Nanobody edits at the surface of ParE

The target was the plasmid stabilization system protein ParE from Myxococcia: MIHLELHPGAAQEVDAIIDWYEDQREGLGAEFLAQLRRDLQSITENPRTNPPWPGARTRALDVRRFIMERFPFVLPYVMREDLVVVLAIAHVRRRPGYWLERAKPPRRR

The starting nanobody was: QVQLVESGGGLVQAGGSLRLSCAASGFTSEVWRMEWYRQAPGKEREGVAAISSDGHGTRYADSVKGRFTISRDNAKNTVYLQMNSLKPEDTAVYYCNVIVFGRDSVLQDYWGQGTQVTVSA

Computed backbone of the complex, before any changes:
């Protein structure tokens, strides 16, 4: 069974995006959330078929990408055994790879 | 499991005030948002107010702006709806809806059982 998590940074981005779309038009944040749920489900169904993120560092970390329908976001994610970790809900106009630190394993303290 | 306990409903005269609470437990994620919904007899459920995970993003339905205030106490995992200047039109069952992000149940909705608010003329 494939499990999915949002990195805390991605979770914060979802929260902020919902608020931003609701400020634009009542109900648009709910539409974004509904689309995101469908897209996350799609990732869990076929997590290894989505294309890799281009670039040497992202390929070394095996970062894959899913492009949202209807909304201008891309979902970089990694696989850890049966766990999908979505690193970001990245607006297509943001600097690619700002989320790359999120792909690192947690540091021991 | 996420559990929601709503409280604070009741009967009040028009112009009065009530404070609803929704205590959420059973999750470890720091990122979750809460919305209040209401459903009057014979009507569809409608959104009333929403609050972001950090408490700074608040939104209100036009019909309640200026009268209702949503707030949260993250130390208690509790969200409040202060309802002032109540009108008979506010009569409804009020529900809290929690959306948990991150690690618990990604984007899973949780709904309370509802609390009745009745505003008499």
């Amino acid at each position: 069974m494939i499990h999915l998590e949002l990195h805390p940074g991605a979770a914060q981005e979802v929260d902020a995006i919902i608020d931003w779309y609701e400020d634009q038009r009542e109900g648009l944040g709910a539409e974004f959330l509904a689309q995101l749920r469908r897209d996350l489900q799609s990732i869990t169904e076929n997590p290894r078929t989505n294309p890799p993120w281009p670039g040497a560092r992202t390929r070394a970390l095996d970062v894959r990408r899913f492009i949202m329908e209807r909304f201008p976001f891309v979902l970089p994610y990694v696989m850890r055994e049966d766990l999908v970790v979505v690193l970001a809900i990245a607006h297509v106009r943001r600097r690619p790879g700002y989320w790359l630190e999120r792909a690192k394993p947690p540091r021991r303290r | 499991q996420v559990q929601l306990v709503e409280s604070g409903g009741g009967l009040v005269q028009a112009g009065g005030s009530l404070r609803l609470s929704c205590a959420a437990s059973g999750f470890t994620s720091e990122v979750w948002r809460m919305e209040w919904y209401r459903q009057a007899p014979g009507k569809e459920r409608e959104g009333v107010a929403a609050i972001s995970s950090d408490g700074h993003g608040t939104r209100y339905a036009d019909s309640v702006k200026g009268r209702f205030t949503i707030s949260r106490d993250n130390a208690k995992n509790t969200v409040y709806l202060q309802m002032n200047s109540l009108k008979p039109e506010d009569t409804a069952v009020y529900y809290c809806n929690v959306i948990v992000f991150g690690r618990d149940s990604v984007l899973q909705d949780y709904w309370g059982q509802g609390t009745q608010v009745t505003v008499s003329a």

Every structure here was computed, and every verdict on binding came from a prediction, not a measurement. Numbering is sequential along each chain, with no antibody scheme.

The site on ParE comprised a strand carrying L4, E5 and L6, a helix with A11, V14 and I18 beside acidic D15, D19 and E22, and a helical patch of L33, L36, R37 and L40. The nanobody's CDR1 and CDR2 faced the acidic helix, where R33 formed salt bridges with target D15 and D19 and S53 hydrogen-bonded to D15. In CDR3, F101 lay against the same helix, R103 and V106 met the strand, and L107 sat among the helical leucines.

In trial 1, the F101I/D104R/V106P variant seemed, by prediction, to bind more strongly than the starting design. Within CDR3, I101 kept the phenylalanine's contacts with target A11, V14 and D15, and P106 kept the valine's with L4 and L6. Binder D104 had lacked a steady partner, whereas R104 formed a salt bridge with target E5; binder R59 also gained one with E22. Better charge pairing and a stiffer loop may both have helped, but no edit was isolated. This variant became the parent sequence, the base for further edits.

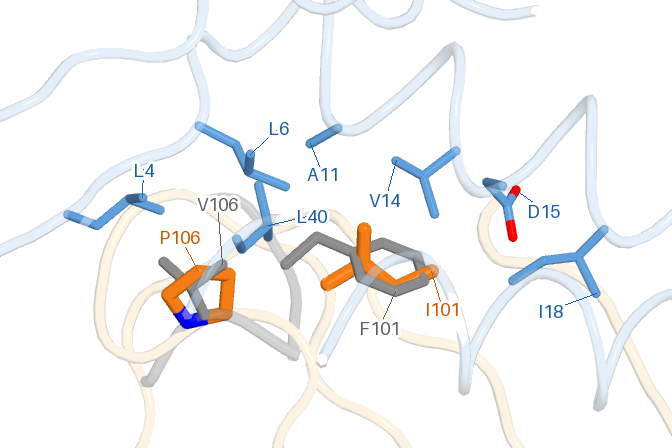
F101I and V106P are shown near target L4, L6, A11, V14 and D15, with old side chains gray, new ones orange and target residues blue. In every panel, a dashed line is a polar contact in that particular model; a bond that most other predictions lack is treated as absent in the text.

Trial 2 evaluated S52H/P106V, which badly hurt predicted binding. In the parent sequence, S52 of CDR2 only grazed target D15 and D19, while P106 rested on L4 and L6. The variant could not be placed reliably, so the effect of the bulkier histidine could not be separated from that of losing proline.

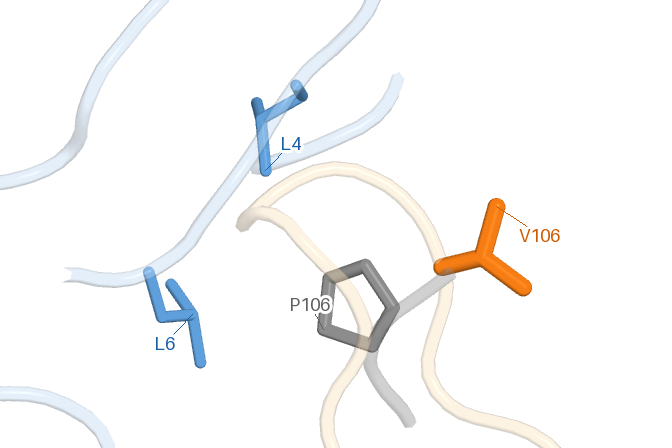
P106V is overlaid on the parent's pose beside target L4 and L6.

In trial 3, modelled binding by I101Y trailed far behind that of the parent sequence. The tyrosine retained contact with target A11, V14 and D15 and added a hydrogen bond to D15. However, binder R33 lost its hydrogen bond to the D15 backbone, and binder I99 came off target L33. Accommodating the larger ring may have cost more nearby than the new bond returned.

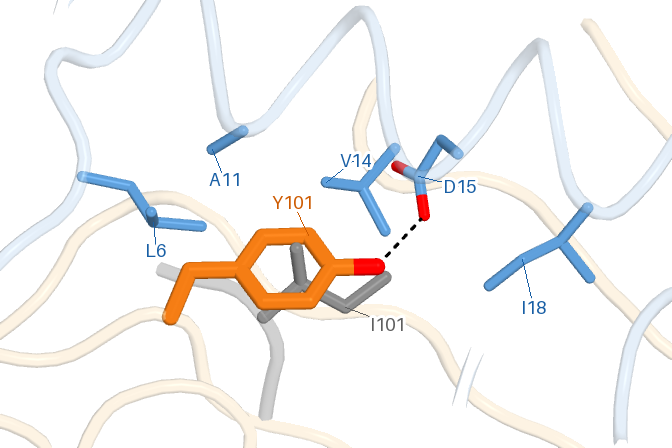
I101Y is shown among target L6, A11, V14, D15 and I18.

The D54N/I101Y/Q108E variant of trial 4 was expected to lose affinity. In CDR2, N54 removed a negative charge close to target D15, while position 108 in CDR3 only brushed R37 before and after. Y101 again bonded to target D15, and binder I99 again lost L33. The deficit was smaller than with I101Y alone, possibly because charge repulsion was relieved.

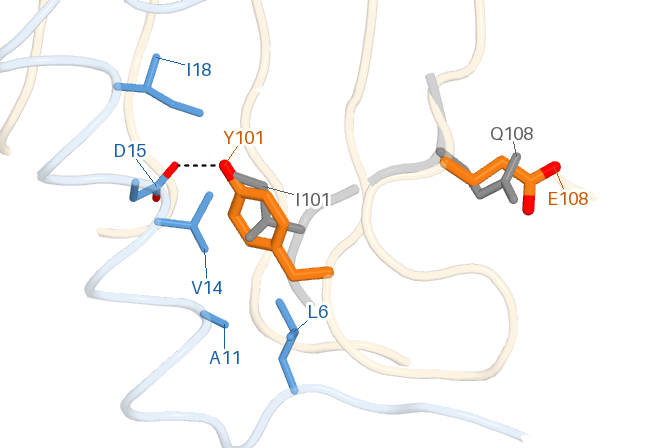
I101Y and Q108E are shown with target A11, V14, D15 and I18.

In trial 5, V31I/S53A/L107R appeared in the prediction to bind far less strongly than the parent sequence. No dependable complex emerged. Binder V31 had touched target A11, Q12 and D15, S53 had bonded to D15, and L107 had nestled against L33, L36, R37 and L40. Removing the serine hydroxyl and putting a charge among leucines were both plausible liabilities.

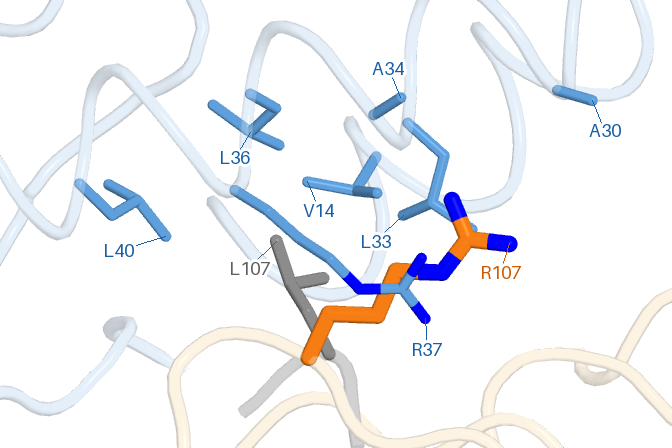
L107R is overlaid on the parent's pose near target L33, L36, R37 and L40.

Trial 6 tested S52H alone, which hurt computed binding. Where the serine had lightly touched target D15 and D19, the histidine lay against Q41, with the nanobody docked differently. This suggested that the original arrangement did not readily accept a larger residue in this sequence.

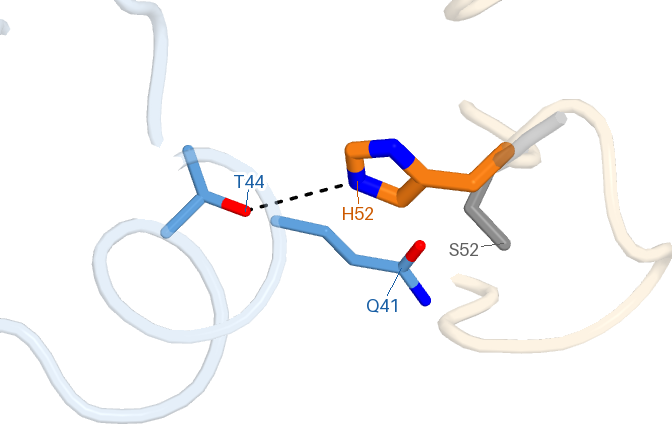
S52H is shown near target Q41 and T44, with the old binder overlaid on the new pose.

In trial 7, predicted binding by S52Y fell short of that of the parent sequence. The nanobody again adopted another orientation, with Y52 against target Q41 and hydrogen-bonded to T44. Both rings had thus taken position 52 away from the acidic helix, and their new contacts apparently did not compensate.

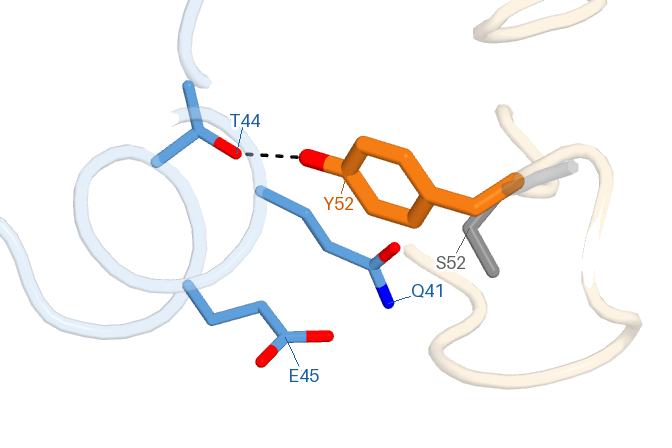
S52Y is shown near target Q41, T44 and E45, with the old binder overlaid on the new pose.

The S52H/I101Y variant of trial 8 was predicted to gain affinity. H52 now pressed against target D15 and D19 and hydrogen-bonded to D19, while Y101 kept the isoleucine's contacts, reached L6 and bonded to D15. Binder R59 gained contact with target D19 but lost its E22 salt bridge, and R103 reached target L83. Binder V31 and P106 lost A11 and L6 respectively, and framework E46 came near the like charge of target E26.

Each edit had been unfavorable alone, so the benefit belonged to the pair. Perhaps the two larger residues together allowed a seating on the helix that neither supported separately. Both were carried into the new parent sequence.

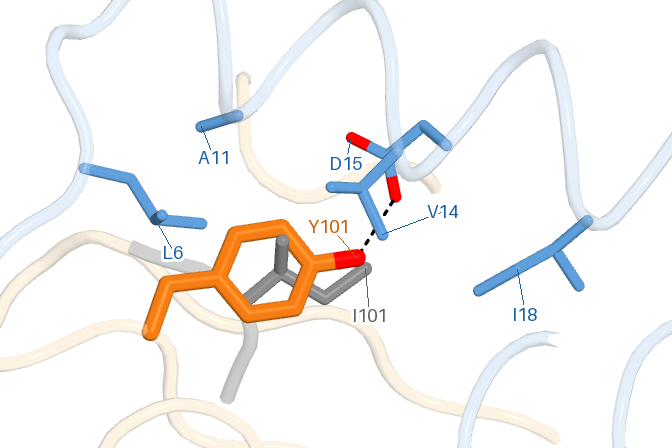
I101Y is shown against target L6, A11, V14, D15 and I18.

In trial 9, D54N seemed to bind far more weakly than the parent sequence when modelled. Binder D54 had only skimmed target Q12 and D15, yet the variant had no reliable placement. Removing an acid near an acidic surface might have looked harmless, and the contacts did not explain the result.

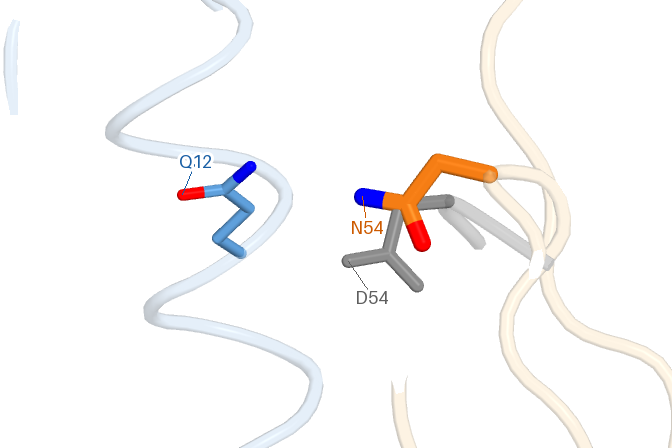
D54N is overlaid on the parent's pose beside target Q12.

Trial 10 evaluated S53N/P106V/Q108E, which sharply reduced predicted binding. Binder S53 had bonded to target D15, P106 had rested on L4, and Q108 had scarcely met R37. A crowded CDR2 or a looser CDR3 could have been responsible, but there was no trustworthy structure to distinguish them.

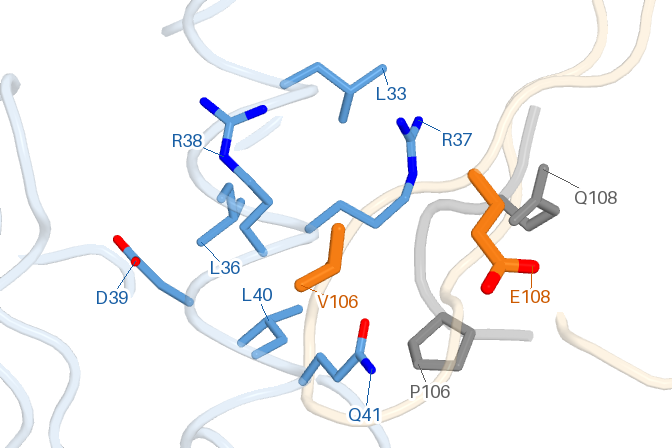
P106V and Q108E are overlaid on the parent's pose near target L33, R37, L40 and Q41.

In trial 11, computed binding by D54L/L107I lagged far behind that of the parent sequence, and the docking was uncertain. Binder L107 had fitted against target L33, L36 and L40, with a backbone hydrogen bond to R37. Isoleucine branches closer to the backbone and may have fitted poorly. However, replacing the lightly engaged D54 had already been costly alone, so L107I could not be singled out.

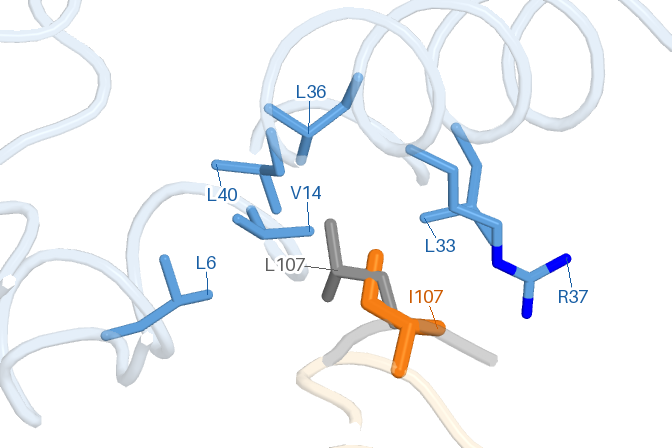
L107I is shown with target L33, L36, R37 and L40.

The Y101I/R104S/Q108T variant of trial 12 was expected to lose much of its affinity. In the parent sequence, Y101 spanned the target's strand and acidic helix, R104 no longer had a steady partner, and Q108 was peripheral. None of the replacements held a steady contact. The nanobody shifted, losing the S53 backbone bond to target D15 and the R103 contact with L83. This fitted the idea that H52 depended on Y101.

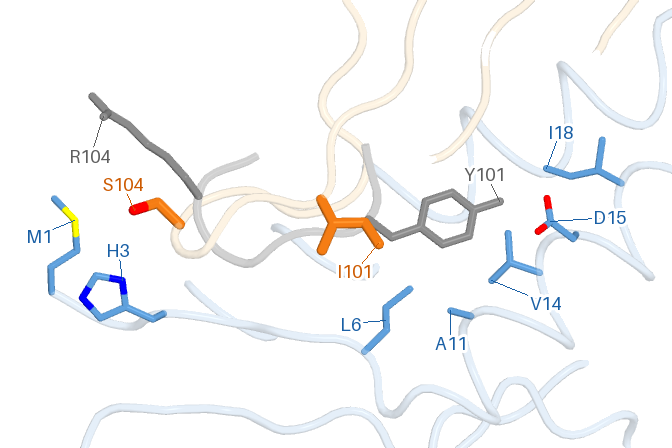
Y101I and R104S are shown with target M1, H3, L6, A11, V14 and D15.

In trial 13, Y101R/L107R appeared by computation to bind much less strongly than the parent sequence. No convincing arrangement was found. Binder Y101 had covered target L6, A11 and V14, and L107 the helical leucines, so both arginines probably faced greasy surfaces poorly suited to burying a charge.

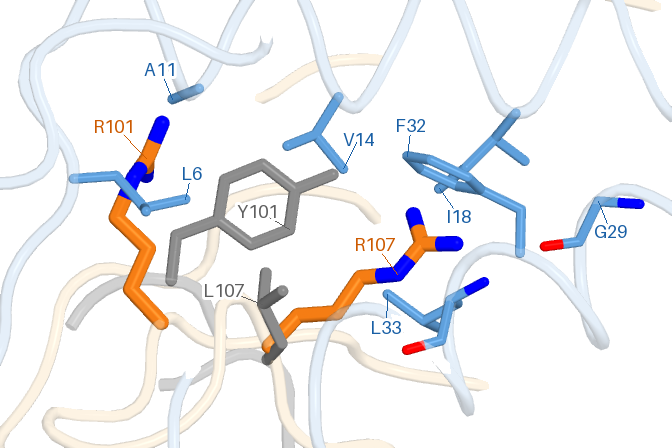
Y101R and L107R are overlaid on the parent's pose near target L6, A11, V14, I18 and L33.

Trial 14 tested E46D/Y101Q/R103Y, which greatly hurt modelled binding. Framework D46 remained near target E26, leaving the like charges together. Q101 touched target L6 and bonded to its backbone but gave up the tyrosine's helix contacts, which binder W32 took over. Y103 lay on target H3 in place of the arginine's E5 and L83. Binder R33 and S53 lost backbone-mediated bonds with D15, and H52 its packing on D19, suggesting a loosened hold on the acidic helix.

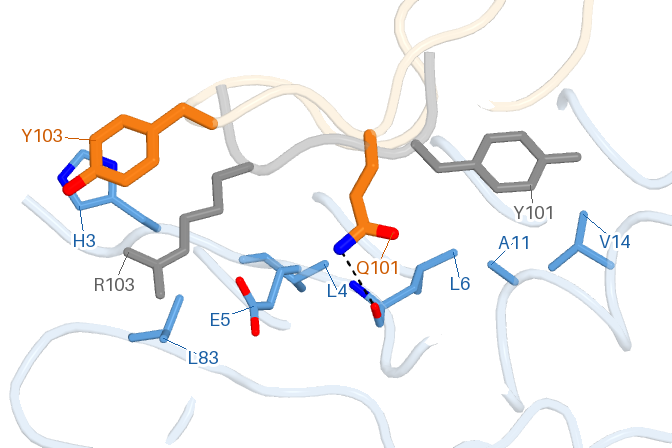
Y101Q and R103Y are shown with target H3, E5, L6, A11, V14 and L83.

In trial 15, predicted binding by S53E/Y101R fell far below that of the parent sequence, with no well-defined complex. Both original residues had hydrogen-bonded to target D15. Glutamate would presumably have repelled that aspartate, while arginine would have replaced a ring suited to the nonpolar surface beside it.

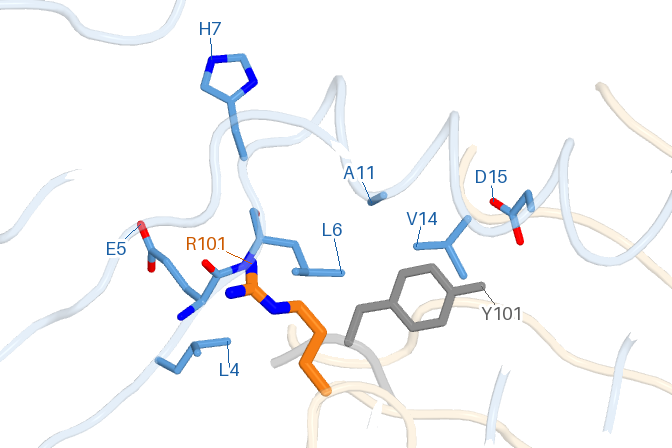
Y101R is overlaid on the parent's pose near target L6, A11, V14 and D15.

The S53N/R103N variant of trial 16 was predicted to lose affinity. N53 preserved the serine's bonds to target D15 and added packing on A11 and a bond to its backbone, while binder P106 gained L40. N103 gave up the arginine's salt bridge with target E5 and contact with L83, and merely grazed L4. That uncompensated loss may have outweighed the gains, though neither edit was tested alone.

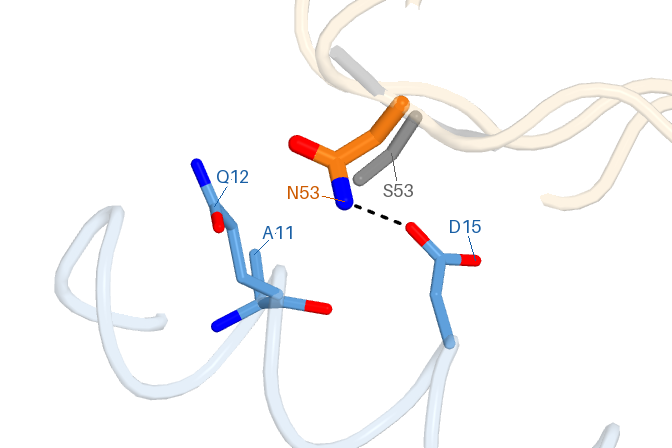
S53N is shown beside target A11, Q12 and D15.

In trial 17, R103G seemed, as modelled, to bind more strongly than the parent sequence. Glycine also surrendered target E5 and L83, but it formed a backbone-to-backbone hydrogen bond with L4. Binder R104 gained contact with target M1 and P106 with L40, although R33 lost its bond to the D15 backbone. Glycine's small size and conformational freedom probably let the loop meet the strand in a way that arginine, asparagine and tyrosine had not. The edit joined the parent sequence.

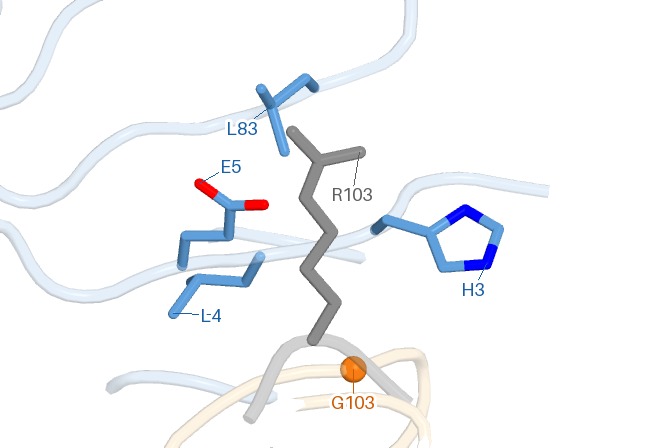
R103G is shown with target H3, L4, E5 and L83.

Trial 18 evaluated Y101Q/R104L/P106W, which severely hurt predicted binding and left the nanobody's position unresolved. Binder Y101 had bridged strand and helix, R104 had touched target M1, and P106 had tucked against L4, L40 and T44. Losing the tyrosine ring or forcing tryptophan into the proline's space could each have contributed.

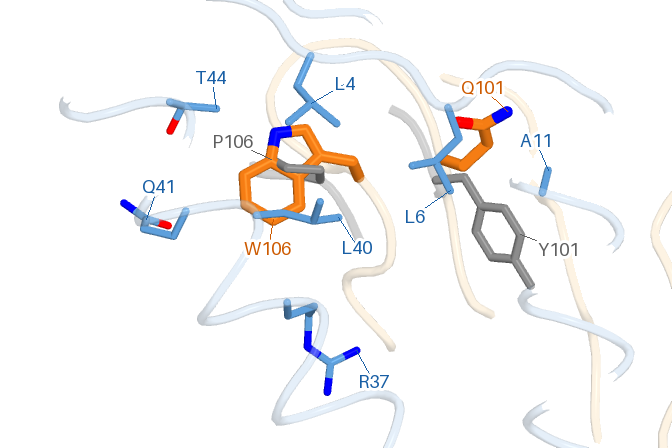
P106W and Y101Q are overlaid on the parent's pose near target L4, L6, A11, L40 and T44.

The best design came from trial 17 and carried S52H/F101Y/R103G/D104R/V106P. It had a confidently modelled interface and was predicted to bind far better than the start. Its sequence was: QVQLVESGGGLVQAGGSLRLSCAASGFTSEVWRMEWYRQAPGKEREGVAAIHSDGHGTRYADSVKGRFTISRDNAKNTVYLQMNSLKPEDTAVYYCNVIVYGGRSPLQDYWGQGTQVTVSA

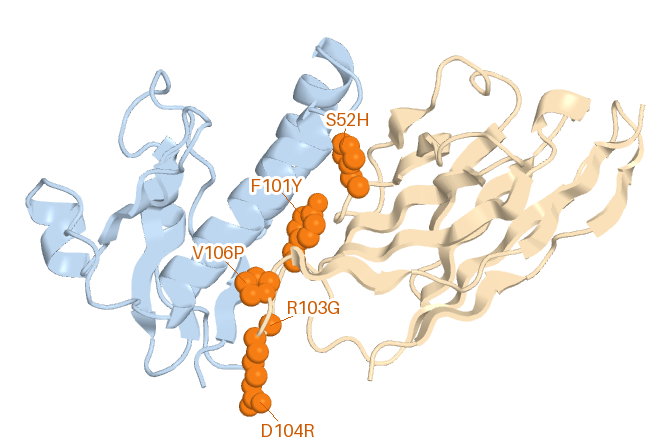
The final complex is shown with ParE pale blue, the nanobody pale orange and side chains that differ from the start as orange spheres.

The predictions favored a binder that met ParE's acidic helix with positive charges and hydrogen-bonding groups: R33 at target D15 and D19, H52 at D19, S53 at D15, and R59 beside E22 with a salt bridge to D23. Tyrosine suited binder position 101, covering target L6, A11 and V14 while bonding to D15, but H52 and Y101 were favored only together. Further along CDR3, the preferred arrangement was glycine at 103 for backbone pairing with target L4, compact proline at 106 against L4, L40 and T44, and nonpolar I99 and L107 on the helical leucines, although these last three were never varied alone.

The predictions disfavored a ring at binder position 52 without Y101, and replacing D54 in the H52/Y101 background despite its sparse contacts. On the weaker evidence of combined edits, they also argued against arginine at 101 or 107, glutamine at 101, an acid at 53 facing target D15, and a bulky residue at 106.